Mutations in a minibinder designed against a PadR family regulator

The target was a PadR family transcriptional regulator from Nostocales.

Target sequence: MSPDVQFGSLPLSSFEEAILNSLLLEERYGLQIIEAIEEISEGRILINVGTLYPTLRQLEKKKIIESRLEDKRLESRRGKARKYYKLTSKGRDLVEHMNYMRQQLTNWKQS

Starting binder sequence: MSEIEILIEEAEEAFESLAASGESAKEIAKSLLRILRRLQKAAPERFNYYFDRLIDAVEALSAALESGEIDDDEFFDEMFEAFEFIKQRVKKDQ

A model of the two together, with the target as the first chain:
Amino acid sequence: MSPDVQFGSLPLSSFEEAILNSLLLEERYGLQIIEAIEEISEGRILINVGTLYPTLRQLEKKKIIESRLEDKRLESRRGKARKYYKLTSKGRDLVEHMNYMRQQLTNWKQS
Amino acid sequence: MSEIEILIEEAEEAFESLAASGESAKEIAKSLLRILRRLQKAAPERFNYYFDRLIDAVEALSAALESGEIDDDEFFDEMFEAFEFIKQRVKKDQ
Repeated sequence: MSPDVQFGSLPLSSFEEAILNSLLLEERYGLQIIEAIEEISEGRILINVGTLYPTLRQLEKKKIIESRLEDKRLESRRGKARKYYKLTSKGRDLVEHMNYMRQQLTNWKQS
Repeated sequence: MSEIEILIEEAEEAFESLAASGESAKEIAKSLLRILRRLQKAAPERFNYYFDRLIDAVEALSAALESGEIDDDEFFDEMFEAFEFIKQRVKKDQ
């Protein structure tokens, strides 16, 4: 077997994992994702804005998340529209499996 | 308003002026980078975090524009969210 088996070597950084967890219960736009991660981590995870959107685009390209545009712009000019992100079924399965593995590791350590 | 709040507002106002100018997002990104670097250089070093985050955002969005991953509207949407984030962070840090 290749040592690069997709599931075991899936390169989800802590940042990517936090993003996916922030989307478990509801869809969010970029700033809401940041707010959720900072709230859950009690300010211990600092979000790099410059990497957020590229990371979201990569996750969407991998079909782990998907997006929709909520259009409330005035007719005259584009800007300040919110793009909402949510987990796909693939993304939900992935993050739930990773959370299960983390839970198993935590229980093992407590013994 | 604190010094950092004034500087971030100045940068955002310049960006809003650029966005209204009719220039392309690619040209606006270049101008915004110059403005942000100028303001960072003039500001106390303790404020580098905020300017670095905005500069990182412009550079990442500019790369996405060049690759065709985003259009001009997406550039503006995401850049305004980046300013909103930094303004909120500045307030929390005070």

All structures and binding effects described here came from computation, and none was measured.

1. The first variant combined R53→E in helix 3 of the binder with E78→V in helix 4. R53 had only grazed target I47, whereas E78 had packed against target Y53 and formed a salt bridge with target R57. Predicted binding was reduced, and the starting design remained the running best. E53 lay against target N48 and V49 and hydrogen-bonded to the V49 backbone, while V78 still met Y53 but could not pair with R57. The lost salt bridge may have outweighed the new contacts, although the two mutations were not separated.

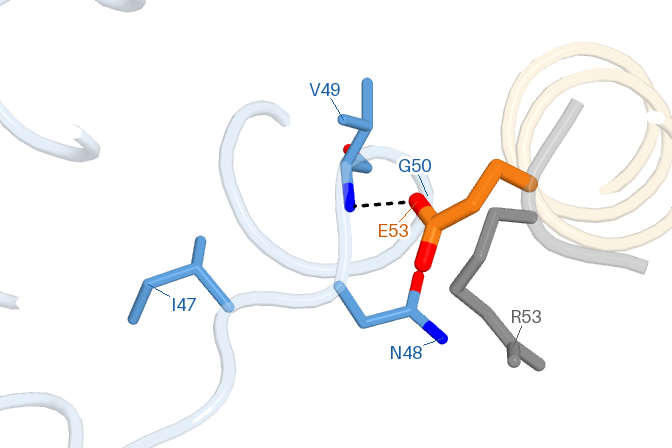
R53→E is shown near target I47, N48, V49 and G50, with the old side chain in gray, the new one in orange and target residues in blue. In every panel, a dashed line is a polar contact in that particular model; the description keeps to bonds found in a majority of the models.

2. E66→K in helix 3 was paired with A82→S in helix 4. E66 had made no lasting contact with the target, and A82 had just brushed target V49. This variant was expected to be a stronger binder and became the running best. K66 also stayed clear of the target, and S82 lightly touched target V49 and Y53. Such small differences did not explain the gain, and neither mutation could be credited alone.

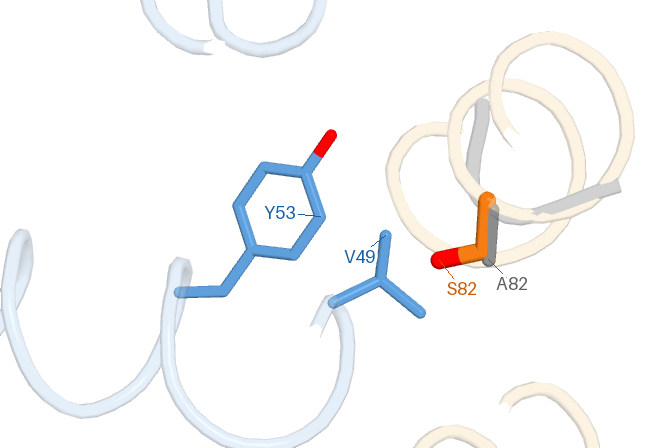
A82→S is shown with target V49 and Y53.

3. Two helix 4 residues were changed together, E78→Q and F80→Y. E78 had contacted target Y53 and R57, and F80 had rested on target G79 and K80. The pair was computed to be unfavorable. Q78 kept the packing on Y53 without the salt bridge to R57, and Y80 lay against target R78 and K80. Glutamine resembles glutamate in shape but is neutral, so the missing charge was a plausible cause, though the tyrosine may have contributed.

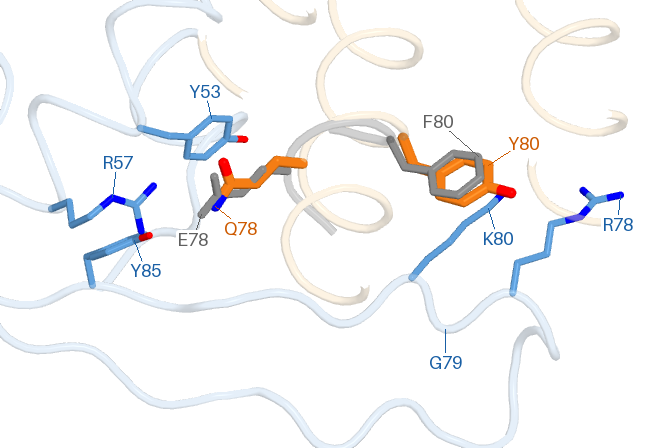
F80→Y and E78→Q are shown with target Y53, R57, R78, G79 and K80.

4. The mutation E81→G removed a helix 4 side chain that had hydrogen-bonded to target Y53 and formed a salt bridge with target R82. Predicted binding was greatly reduced. The binder could no longer be placed reliably on the target. Glycine can make neither side-chain interaction and tends to destabilize helices, and both effects may have mattered.

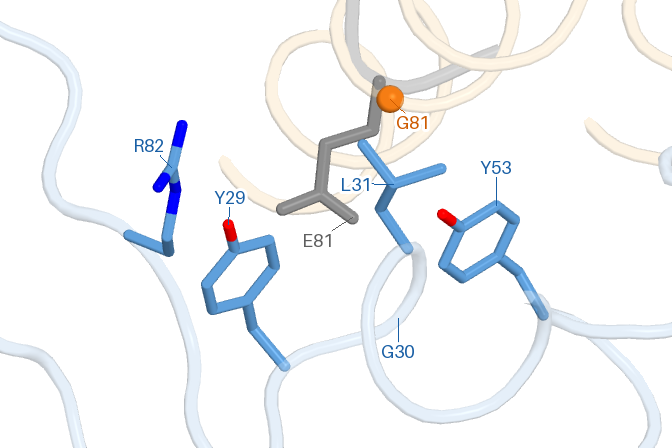
E81→G is shown with target G30, L31, Y53 and R82.

5. In helix 3, A60→S added a hydroxyl to a residue that had sat against target G50. Predicted binding was essentially unchanged, and the running best kept alanine. S60 preserved the packing and added a hydrogen bond to the G50 backbone. That bond may only have repaid the cost of taking the hydroxyl out of water.

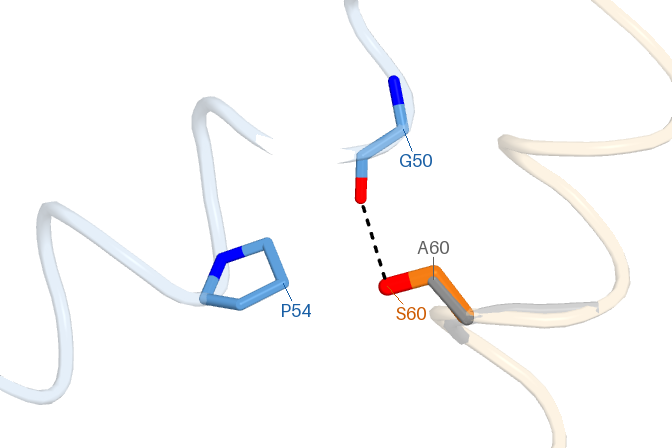
A60→S is shown with target G50 and P54.

6. The next variant carried R53→Y and E74→T. In the running best, R53 had packed against target N48, and E74, in helix 4, had paired with target K83. The result was expected to be a much weaker binder. Y53 of the binder still lay on N48, but T74 lost the salt bridge and only skimmed target R57. Binder F85 also lost contact with target V49. A short, neutral threonine cannot replace a carboxylate opposite lysine, but the bulky tyrosine could also have been responsible.

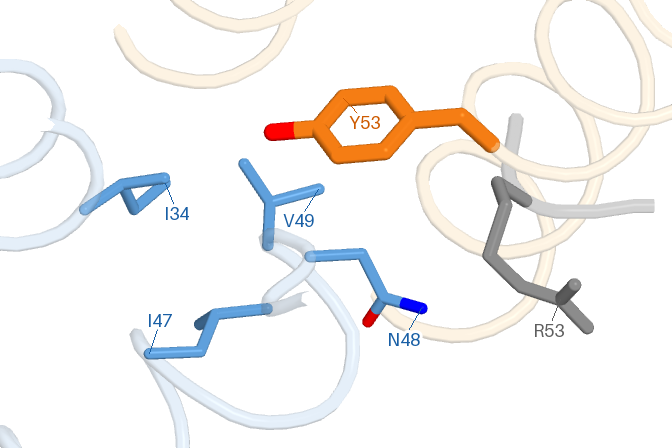
R53→Y is shown with target I34, I47, N48 and V49.

7. E78→W put a large aromatic residue in place of the glutamate that had engaged target Y53 and R57. On its own, this mutation was computed to be unfavorable. W78 packed widely, against target G30, L52, Y53 and L56, but gave up the salt bridge. Binder E69 and E74 gained polar contacts with target R57, and binder R53 bonded to the target I47 backbone. However, binder I70 left R57, and binder E81 lost its hydrogen bond to target Y53. The added nonpolar contact apparently did not compensate for the interactions displaced.

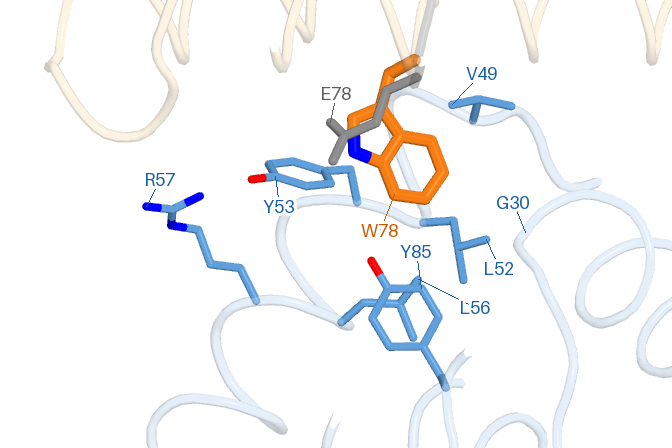
E78→W is shown with target G30, L52, Y53, L56 and R57.

8. Near the end of helix 4, R89→H replaced an arginine that had formed a salt bridge with target E38. Predicted binding was sharply reduced. No dependable arrangement of the complex emerged. Histidine is shorter than arginine and mostly uncharged at neutral pH, so it probably could not maintain the pairing with E38.

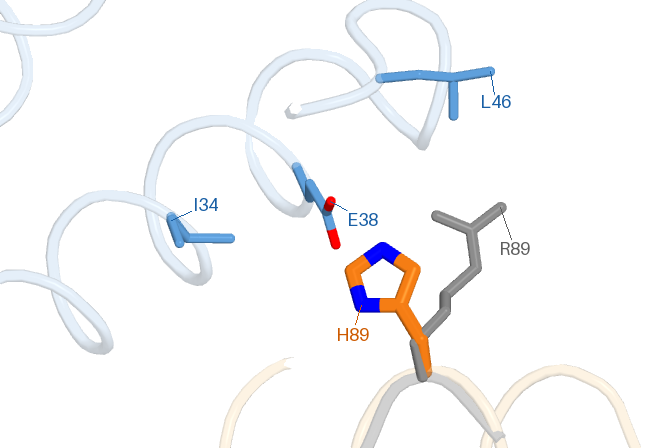
R89→H, overlaid on the earlier design's pose, is shown with target I34, E38 and L46.

9. E78→A trimmed the side chain that had contacted target Y53 and R57 to a methyl group. The variant was expected to be a weaker binder. A78 still touched Y53, but the salt bridge disappeared and the binder shifted. Binder R53 gained bonds to target E38 and the I47 backbone, and binder L61 met target G50. Meanwhile, binder I70, E74 and F85 lost their contacts with target R57, K83 and V49, respectively. Valine, glutamine, tryptophan and alanine had all retained contact with Y53 in variants that fared worse, which suggested that the charge facing R57 was what distinguished glutamate.

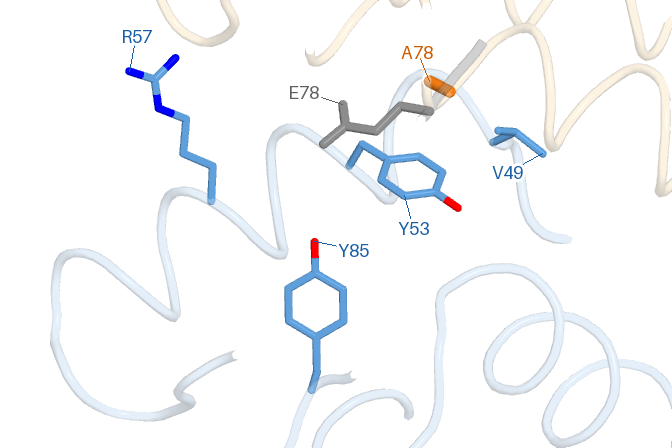
E78→A is shown with target V49, Y53, R57 and Y85.

10. D72→Q neutralized a helix 4 residue that had formed no persistent contact with the target. Predicted binding stayed about the same, and the mutation was not retained. Q72 made no lasting contact either, consistent with a position that contributed little to the interface.

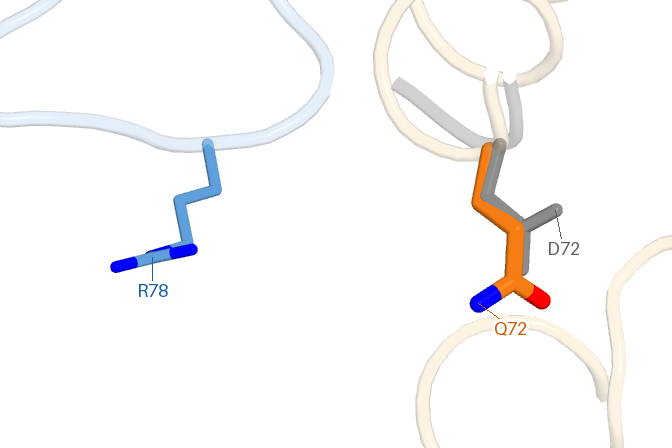
D72→Q is shown with target R78.

11. F76→Q made a hydrophobic helix 4 residue polar. The phenylalanine had not touched the target consistently. The change was computed to be unfavorable. Q76 likewise had no stable partner on the target, so the contacts offered no explanation. The ring may have supported the binder's own fold.

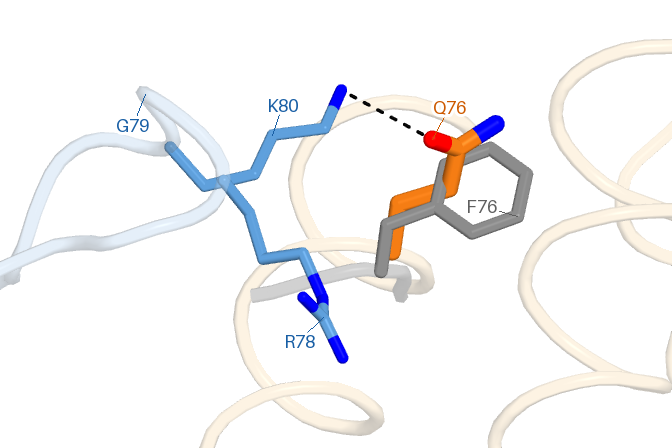
F76→Q is shown with target R78, G79 and K80.

12. A19→M in helix 1 was combined with D56→Y in helix 3. A19 had lacked any regular target contact, and D56 had lightly touched target N48 and G50. This design was expected to be a far weaker binder. Its position on the target was left uncertain. Both replacements added bulk, so tyrosine might have crowded the interface or methionine might have disturbed the binder's packing, but the two could not be told apart.

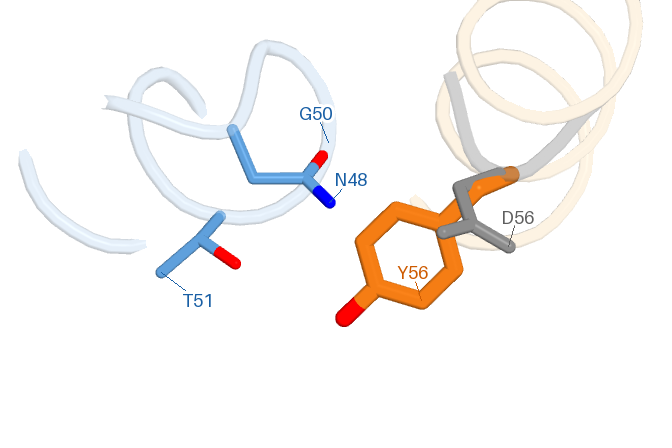
D56→Y is shown with target N48, G50 and T51.

13. R53→Q changed only the helix 3 arginine that had packed against target N48. Predicted binding was improved, and the variant became the running best, with K66 and S82 carried along. Q53 lay against the same asparagine, so the contacts did not reveal the cause. A smaller, neutral amide may have suited this polar loop better. The earlier glutamate and tyrosine had each come with a second mutation and offered no clean comparison.

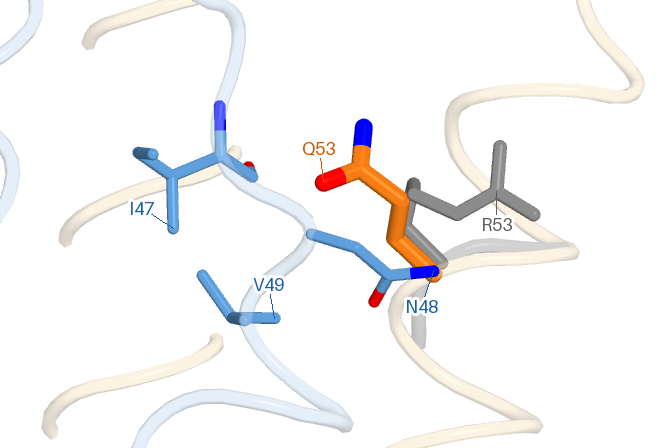
R53→Q is shown with target I47, N48 and V49.

14. In helix 4, F85→I exchanged an aromatic side chain for a branched aliphatic one. F85 had occupied a hydrophobic patch formed by target L31, I34 and V49. The mutation was computed to be favorable and joined the running best. I85 contacted the same residues. Binder E81 gained packing on target G30 and Y53 while losing it on target R82, and binder Q88 formed a hydrogen bond with target E35. The smaller side chain probably let the helix settle more snugly while still covering the patch.

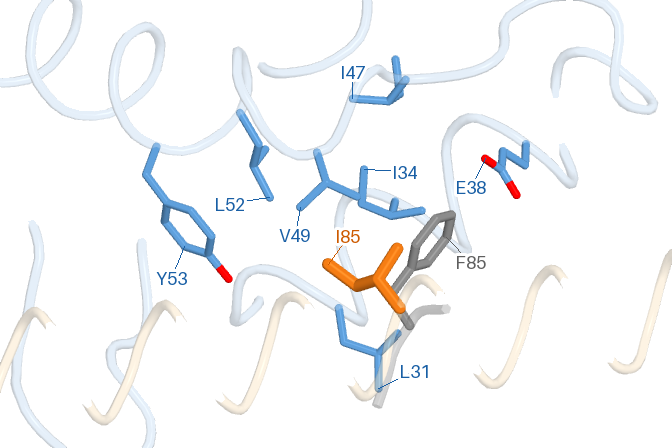
F85→I is shown with target L31, I34 and V49.

15. E12→D in helix 1 accompanied E84→A in helix 4. E12 had made no sustained target contact, whereas E84 had packed on target L31 and paired with target R82. Predicted binding was markedly reduced. Neither new residue engaged the target. Binder E81 also lost its salt bridge to R82, and binder Q53 lost its contacts with target N48 and the V49 backbone. Removing E84 was the likelier cause, since R82 lost both acidic partners, but its effect was not isolated.

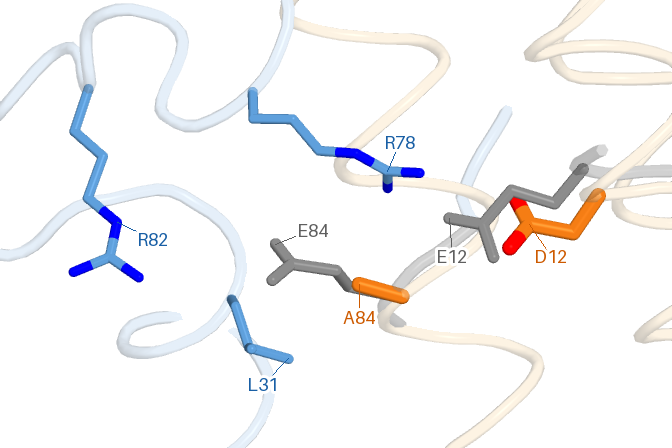
E84→A and E12→D are shown with target L31, R78 and R82.

16. R89→W replaced the arginine that, in the running best, had both paired with target E38 and hydrogen-bonded to the target I47 backbone. The mutation was computed to be strongly unfavorable. As with histidine, no trustworthy binding geometry was found. Both results pointed to a need for a long, positively charged side chain, which neither ring supplied.

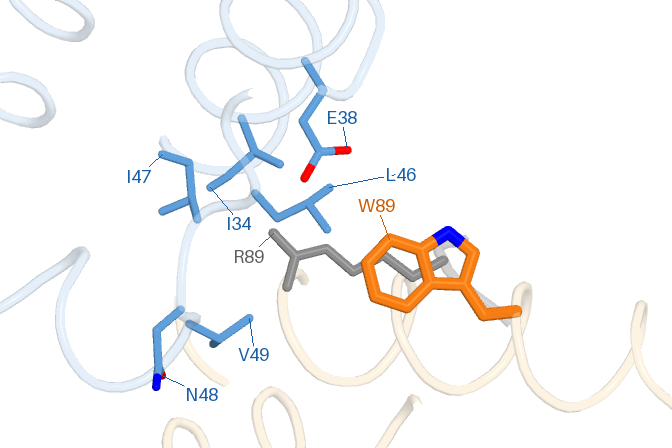
R89→W, overlaid on the earlier design's pose, is shown with target I34, E38, L46 and I47.

The best design overall was variant 14, carrying R53→Q, E66→K, A82→S and F85→I. It was expected to be a much stronger binder than the starting design, and its interface was modelled with confidence.

Final binder sequence: MSEIEILIEEAEEAFESLAASGESAKEIAKSLLRILRRLQKAAPERFNYYFDQLIDAVEALSAALKSGEIDDDEFFDEMFESFEIIKQRVKKDQ

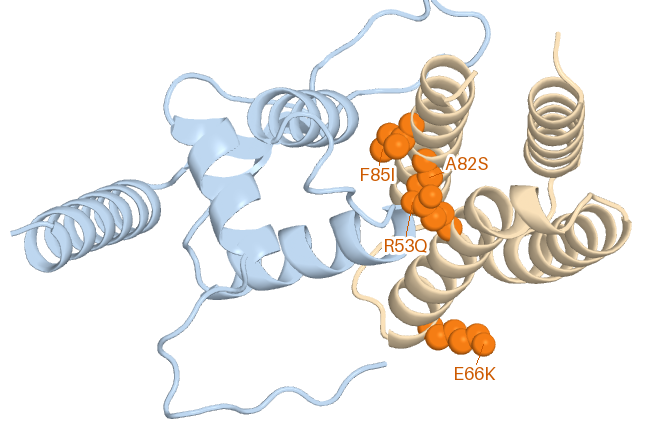
The final complex is shown with the target in pale blue, the binder in pale orange and the side chains that differ from the start as orange spheres.

The predictions favored a binder whose helix 4 combined a compact hydrophobic contact with well-placed charges. At binder position 85, isoleucine was preferred to phenylalanine against target L31, I34 and V49. Binder E78 paired with target R57, E81 with target R82 and Y53, and R89 with target E38 and the I47 backbone, and no replacement tried at these positions did as well. Glutamates at binder positions 74 and 84, facing target K83 and R82, also appeared worth keeping, although they were changed only in double mutants. In helix 3, the predictions favored glutamine over arginine at position 53, beside target N48 and V49, and accepted either alanine or serine at position 60. They argued against trading salt bridges for aromatic bulk or short neutral side chains, and against replacing binder F76 with glutamine, even though it made no lasting contact with the target.